# Fitting a helical minibinder to a phage head-tail adaptor

The chemical problem at this site is to cover exposed hydrophobic side chains while satisfying the polar groups threaded between them. The target, a predicted SPP1 family phage head-tail adaptor from Sphingomonadales, presents strands and loops where leucine, valine and proline sit beside hydroxyls and backbone groups. A binder that displaces water here has to offer something suitable in return.

Target sequence: MRAGPRNRRIVFQRKTVVIDDYGGEIETWTDYAILWAGVIWGTGAERREAAQLSASQPATFRVLGNSETLALSVLDRISFAGGLWNITSVVPLALNEGVEVTAIRAAA

Starting binder, 87 residues: SGSDDEEDALSALADAMIERNIREIIQRLRSQLKAGGKSAATEEIAILQVSVEPNSKRAERAKNPEMKRRLLRMIEEARRLLQELAQ

Modelled complex:
Amino acid sequence: MRAGPRNRRIVFQRKTVVIDDYGGEIETWTDYAILWAGVIWGTGAERREAAQLSASQPATFRVLGNSETLALSVLDRISFAGGLWNITSVVPLALNEGVEVTAIRAAA
Amino acid sequence: SGSDDEEDALSALADAMIERNIREIIQRLRSQLKAGGKSAATEEIAILQVSVEPNSKRAERAKNPEMKRRLLRMIEEARRLLQELAQ
């Protein structure tokens, strides 16, 4: 597998819940981290396989490893390329060197 | 020996992150089911569906036997949940 340079800017967003004046819950997404990432779009075969499981485009994002990125969660989401992406996995590439995030594009 | 120690540390980190991945995906799905049933959880079902195999493959590589058993049990829970929701 070939890793490209980290030349695309992406935003990781994290959900918070705020209680309004009437006791209702408001879910708010805030920026958690703005990072440079390598983006791997996958082959045509990989996209067709993912589409069989869902109607969504997959992508892989590789970011530098640090305390911020090691704390990324599948509960977070990515804002990138005019769309939102649901995270499906977060795994290390190497100790303190890189984190690989897989995601599928969210339905509009 | 330093290379072997780093490989073991990386493996343990990966196992912990896979456990977190699986736990959080299931948590997200169950939260949406509680909020509005299957119709509210369509996106979360799709996330779990595409996540099971990659996480299962990583779990099979776990070196610690107790951790491996725990990860595989969590993956089996995920598969059962998907099967129940498909009915």

Everything said here about binding is inferred from predicted structures, and neither the structures nor the outcomes have been measured.

In the starting model, binder helix 1 runs from the target's P92–L95 stretch, past V90, to the S73–L75 loop. Helix 2 lies against target N86, T88, I104 and L53. Each variant makes one mutation in the binder and is compared with the running best, which is initially the starting design.

## L10F

With L10F, predicted affinity rises. The leucine, early in helix 1, rests against target P92, L93, A94 and L95, and phenylalanine meets the same residues. The likely gain is in the fit, since a broad, rigid ring can cover proline and its nonpolar neighbours more fully. Helix 2 also picks up contacts, binder I47 with target T88 and binder Q49 with target L53. L10F is carried forward as the running best.

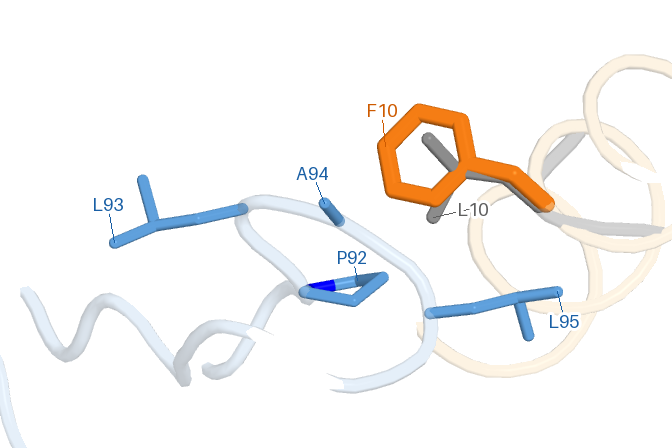
L10F beside target P92, L93, A94 and L95, with the old side chain in gray, the new one in orange and the target's residues in blue. The close-ups each come from a single predicted structure, whose polar contacts are dashed; the text counts only contacts that most of the models share.

## A46E

A46E leaves predicted affinity about where it was. This helix 2 alanine only grazes target S54 and I104. Glutamate reaches far enough to lie against I104 and hydrogen bond to target S56, while binder Q49 loses target L53. The new bond may simply repay the cost of taking water away from a carboxylate. The running best keeps its alanine.

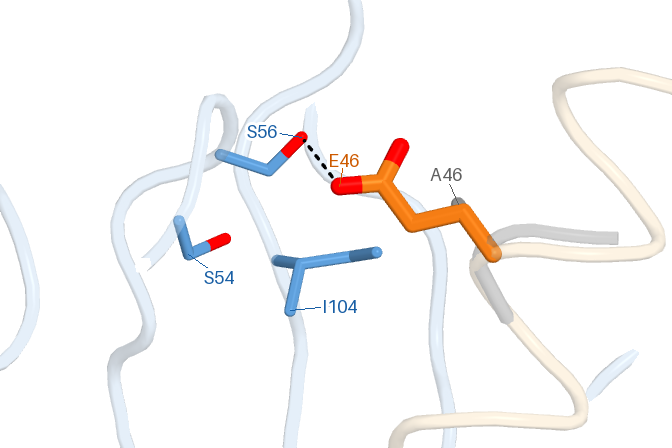
A46E with target S54, S56 and I104.

## A46L

Predicted affinity is also essentially unchanged with A46L. Leucine turns alanine's glancing approach to target S54 and I104 into real contact, yet brings no clear benefit. Since charged and hydrophobic replacements fare alike, position 46 looks like a tolerant edge of the interface. A46 stays.

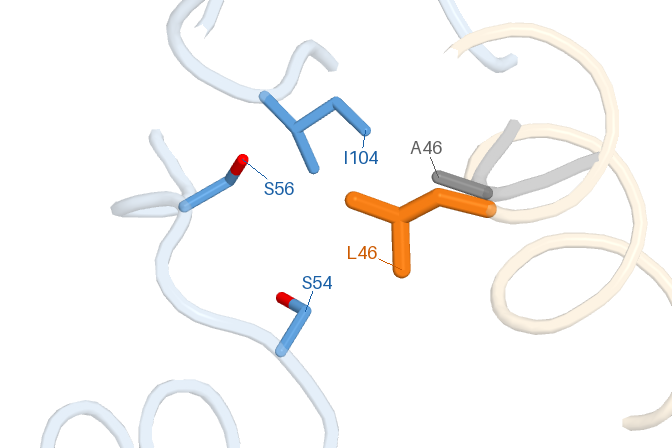
A46L near target S54, S56 and I104.

## A14V

A14V is expected neither to help nor to hurt. Alanine already touches target P92 from helix 1, and valine finds no additional partner. Any benefit from its extra methyl groups could be offset by valine's poorer helix propensity. The mutation is not kept.

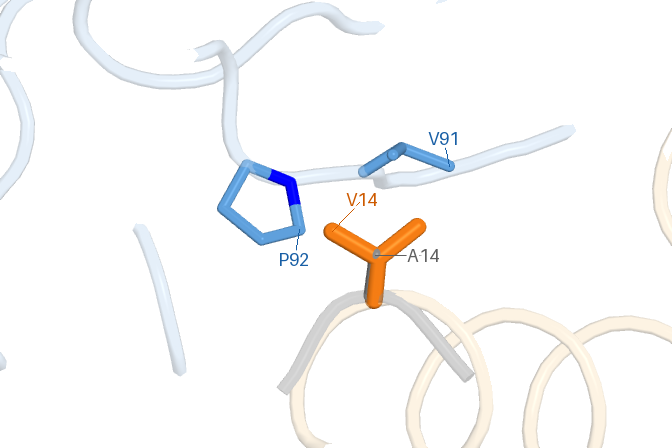
A14V alongside target V91 and P92.

## F10A

Predicted affinity falls sharply with F10A. Removing the ring gives up the contact with target P92, L93 and A94 and leaves only a faint touch on L95. Farther along the binder, M17 loses target L70, N21 loses its side-chain packing with V90, and I47 loses T88. That spread suggests the ring helps seat the whole binder, and F10 is retained.

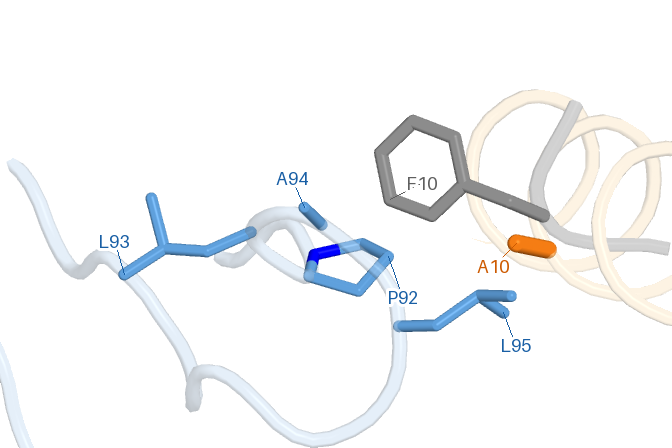
F10A facing target P92, L93, A94 and L95.

## F10I

The F10I variant is expected to be a much weaker binder. Isoleucine is hydrophobic, but it only skims target P92 and L93 where phenylalanine covers the stretch through L95. Its branch close to the backbone probably puts the bulk in the wrong place. Packing between binder N21 and target V90 also goes, as does that between binder Q49 and target L53. The running best is unchanged.

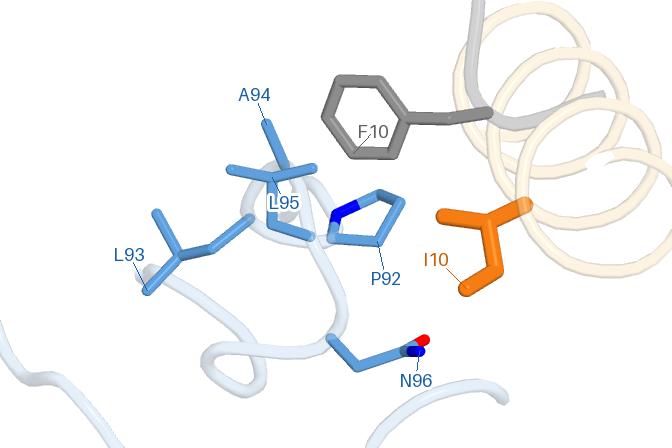
F10I with the target stretch from P92 to N96.

## E24K

E24K is expected to hurt badly. The helix 1 glutamate hydrogen bonds to target S73 and lies along V74 and L75. With lysine, the binder has no reliably predicted placement, so there are no new contacts to interpret. A plausible cause is that lysine reverses the charge and cannot accept a hydrogen bond from the serine hydroxyl. E24 remains.

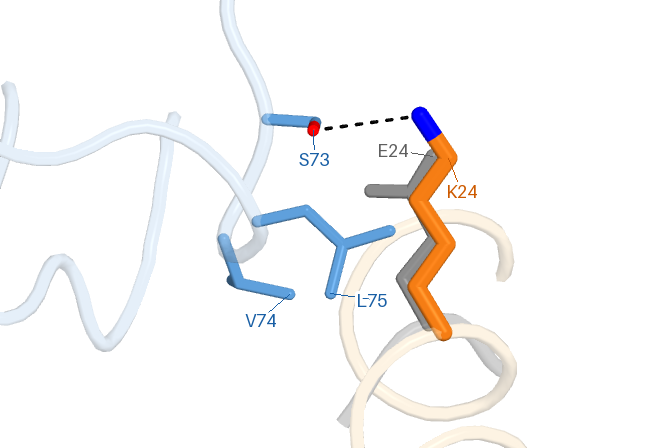
E24K at the target loop of S73, V74 and L75.

## R28Q

For R28Q, predicted affinity is far lower. In the running best, this helix 1 arginine leans on target L75 and hydrogen bonds to target N86. Glutamine holds no consistent contact with the target, and binder N21 also loses its packing with target V90. The loss of cover over L75 may contribute, though this variant cannot separate it from the other losses. It is set aside.

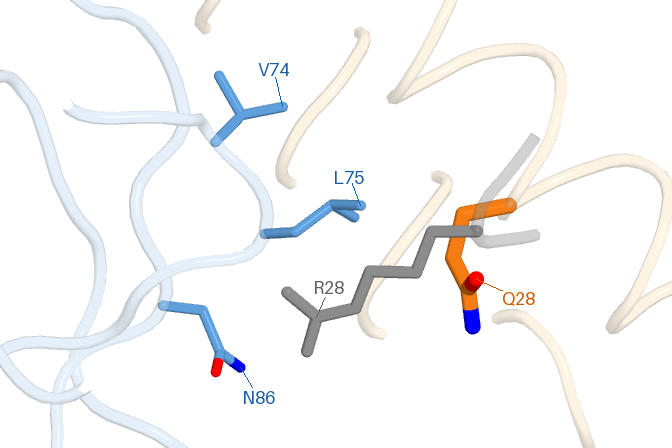
R28Q near target V74, L75 and N86.

## F10M

F10M brings a large drop in predicted affinity. Methionine still reaches target P92, L93, A94 and L95, and the only contact lost is between binder I47 and target T88, so the contacts do not explain the size of the drop. A flexible chain may be a poor substitute for a flat ring. Phenylalanine stays, having outperformed leucine, alanine, isoleucine and methionine in the predictions.

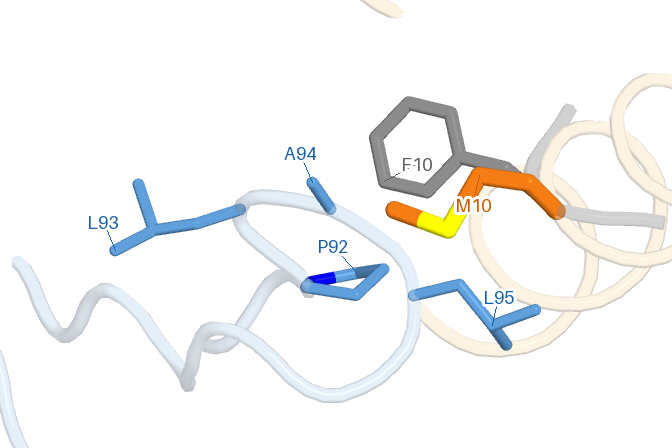
F10M against target P92, L93, A94 and L95.

## R28N

With R28N, predicted affinity holds about steady. Asparagine gives up arginine's hydrogen bond to target N86 but stays against L75. Binder E24 loses its packing with target V74, and binder I47 loses T88, without evident cost.

Neither the positive charge nor the N86 bond therefore seems essential at position 28. Contact with L75 is what arginine and asparagine share and glutamine lacks, although it is unclear why the shorter amide keeps it. The running best retains R28.

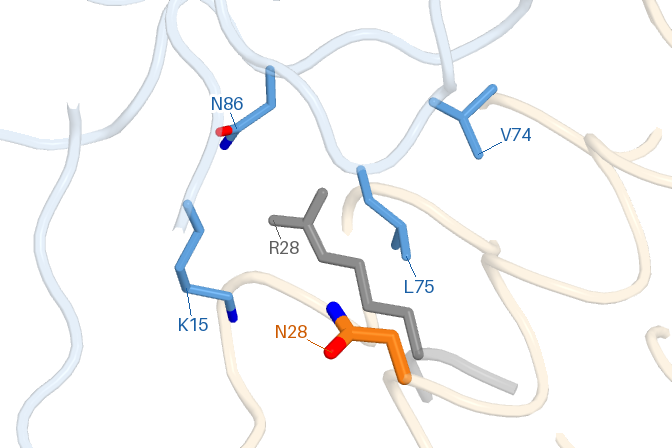
R28N with target K15, V74, L75 and N86.

## R20N

R20N is expected to hurt. From helix 1, arginine hydrogen bonds to the backbone of target L70 and L72, a job that suits a long side chain tipped with several donors. Asparagine is probably too short, and it makes no lasting target contact. A new contact between binder I18 and target V91 does not make up the difference, so R20 stays.

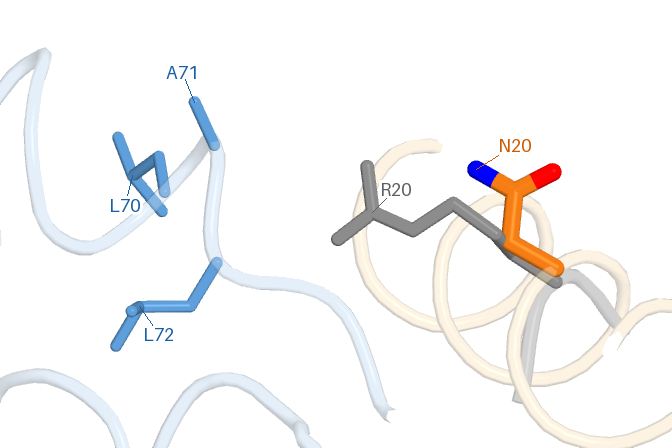
R20N opposite target L70, A71 and L72.

## I47T

Predicted affinity is much lower for I47T. The helix 2 isoleucine lies across target N86 and T88, whereas threonine only brushes the N86–T88 strand. Both side chains branch near the backbone, so the loss points to size and nonpolar surface. Binder S51 gains contact with target T88, but binder N21 and Q49 lose their packing with target V90 and L53, respectively. Isoleucine is kept.

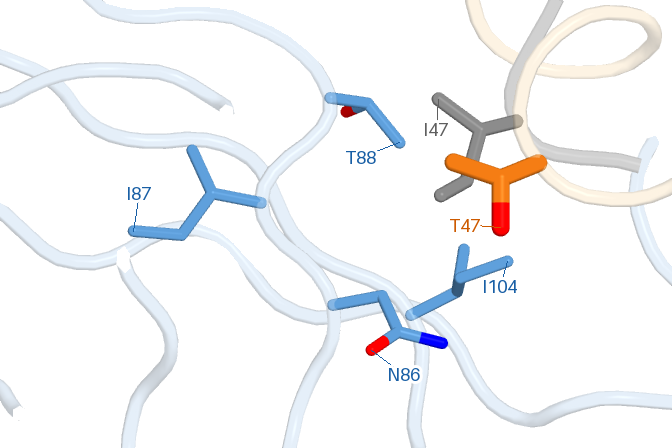
I47T over target N86, I87, T88 and I104.

## R20W

The R20W variant is expected to be a far weaker binder. Arginine's bonds to the backbone of target L70 and L72 give way to a model too uncertain to read contacts from. Tryptophan is large, but its rigid ring has a single donor and may be unable to approach that backbone without crowding it. The running best again keeps R20.

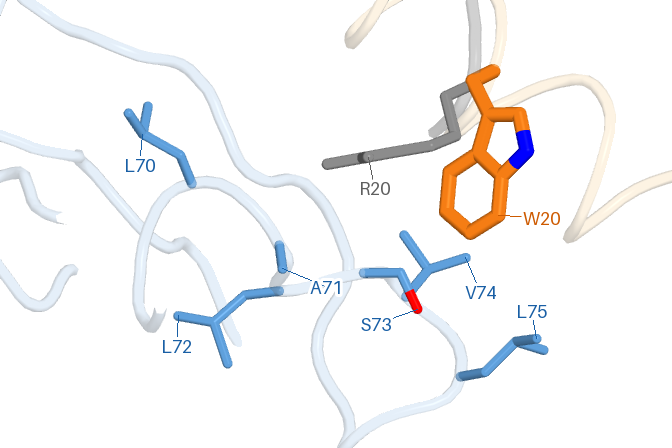
R20W beside the target segment from L70 to L75.

## P54N

P54N is expected to help. The binder's proline, in helix 2, has no persistent target contact, while asparagine hydrogen bonds to target T88 and T102. An amide can both donate and accept, which suits these strand threonines. Replacing proline also restores a backbone NH and may relax the helix.

Other contacts shift too. Binder E43 trades its bond to target N86 for contact with A107, binder S51 takes over from I47 against target T88, and binder I25 leaves target V74. Binder E53 comes close to target E49, a potentially repulsive pairing, so the gain is the net result of several changes. P54N joins L10F in the running best.

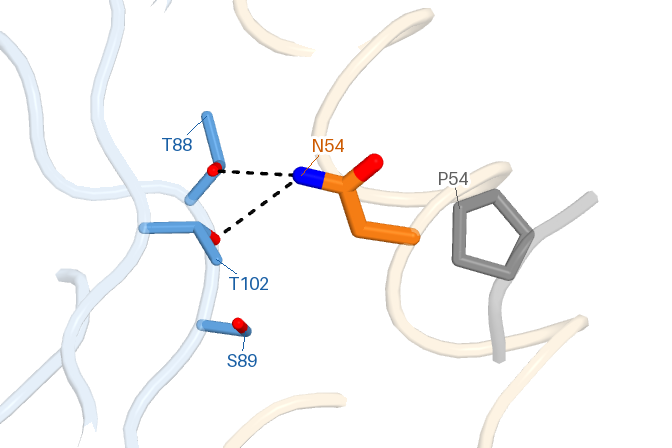
P54N with target T88, S89 and T102.

## E43M

Predicted affinity falls with E43M. In the current running best, this helix 2 glutamate rests against target A107 and hydrogen bonds to its backbone. Methionine loses that hold and makes only marginal contact with target S54, S56 and N86. A nonpolar side chain seems poorly suited to this spot near the end of the target chain, and E43 is retained.

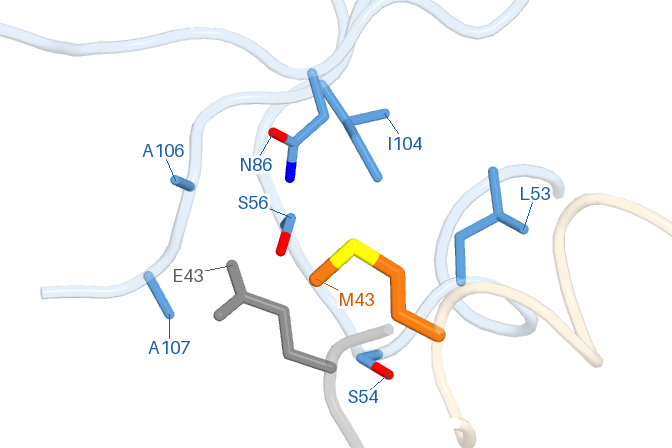
E43M among target L53, S54, S56, N86, I104, A106 and A107.

## E43Q

E43Q makes no appreciable difference to predicted affinity. Glutamine lacks glutamate's backbone hydrogen bond but sits against target A106 and A107. Read together with methionine, this suggests that a polar side chain staying near A107 is enough, with neither the charge nor that bond required. The running best does not change.

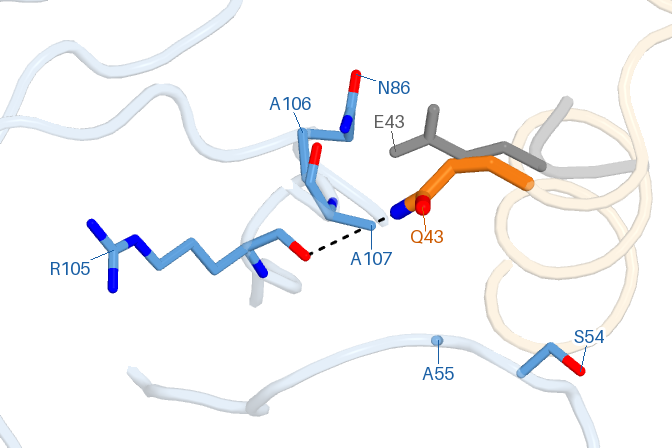
E43Q near target S54, A55, N86 and R105–A107.

## R20Q

R20Q lowers predicted affinity. Glutamine is longer than asparagine, yet it too fails to replace arginine's bonds to the backbone of target L70 and L72, and finds no stable partner. Binder L13 loses target P92, and binder M17 loses L70 and V91. Gains for binder I18, I25 and E43, with target V91, V74 and N86 respectively, do not compensate. R20 stays, apparently for its combination of reach and donors.

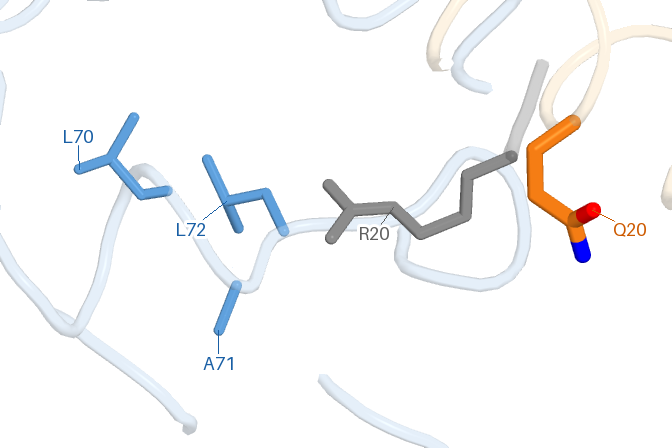
R20Q facing target L70, A71 and L72.

## The final design

The best design overall carries L10F and P54N. It is expected to be a much stronger binder than the start, and its interface is modelled with confidence.

Final sequence: SGSDDEEDAFSALADAMIERNIREIIQRLRSQLKAGGKSAATEEIAILQVSVENNSKRAERAKNPEMKRRLLRMIEEARRLLQELAQ

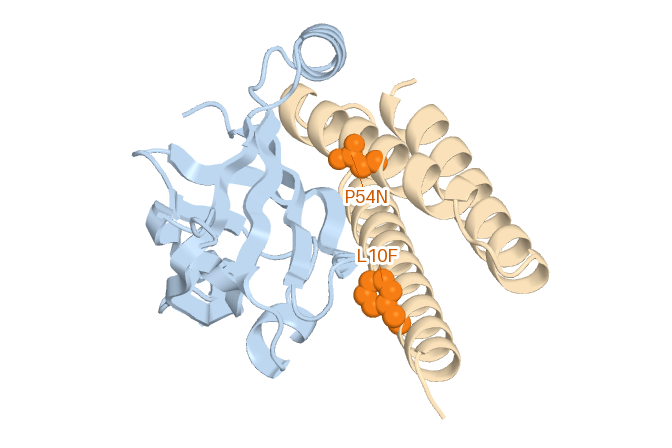
The whole final complex, with the target in pale blue, the binder in pale orange and the side chains that differ from the start as orange spheres.

## What this target wants from a binder

On helix 1, the predictions favor an aromatic ring at position 10 over target P92–A94, arginine at 20 for the backbone of L70 and L72, and glutamate at 24 for S73. Position 28 does best with a side chain that stays against target L75. Binder L13, M17 and N21 fill in the interface around target V90–P92, though none was mutated.

On helix 2, they favor a substantial hydrophobic side chain at 47, asparagine at 54 to pair with target T88 and T102, and a polar residue at 43 near A107. The final model also has untested salt bridges from binder K57 to target E49 and from binder R58 to target E100.

The changes predicted to hurt are replacing the ring at 10 with an aliphatic side chain, swapping out arginine at 20, reversing the charge at 24, using glutamine at 28 or methionine at 43, and putting a small polar residue at 47. Extra bulk at 14 or 46 brings no clear gain, so the predictions favor matching shape and hydrogen bonding at the sensitive positions over simply adding contact.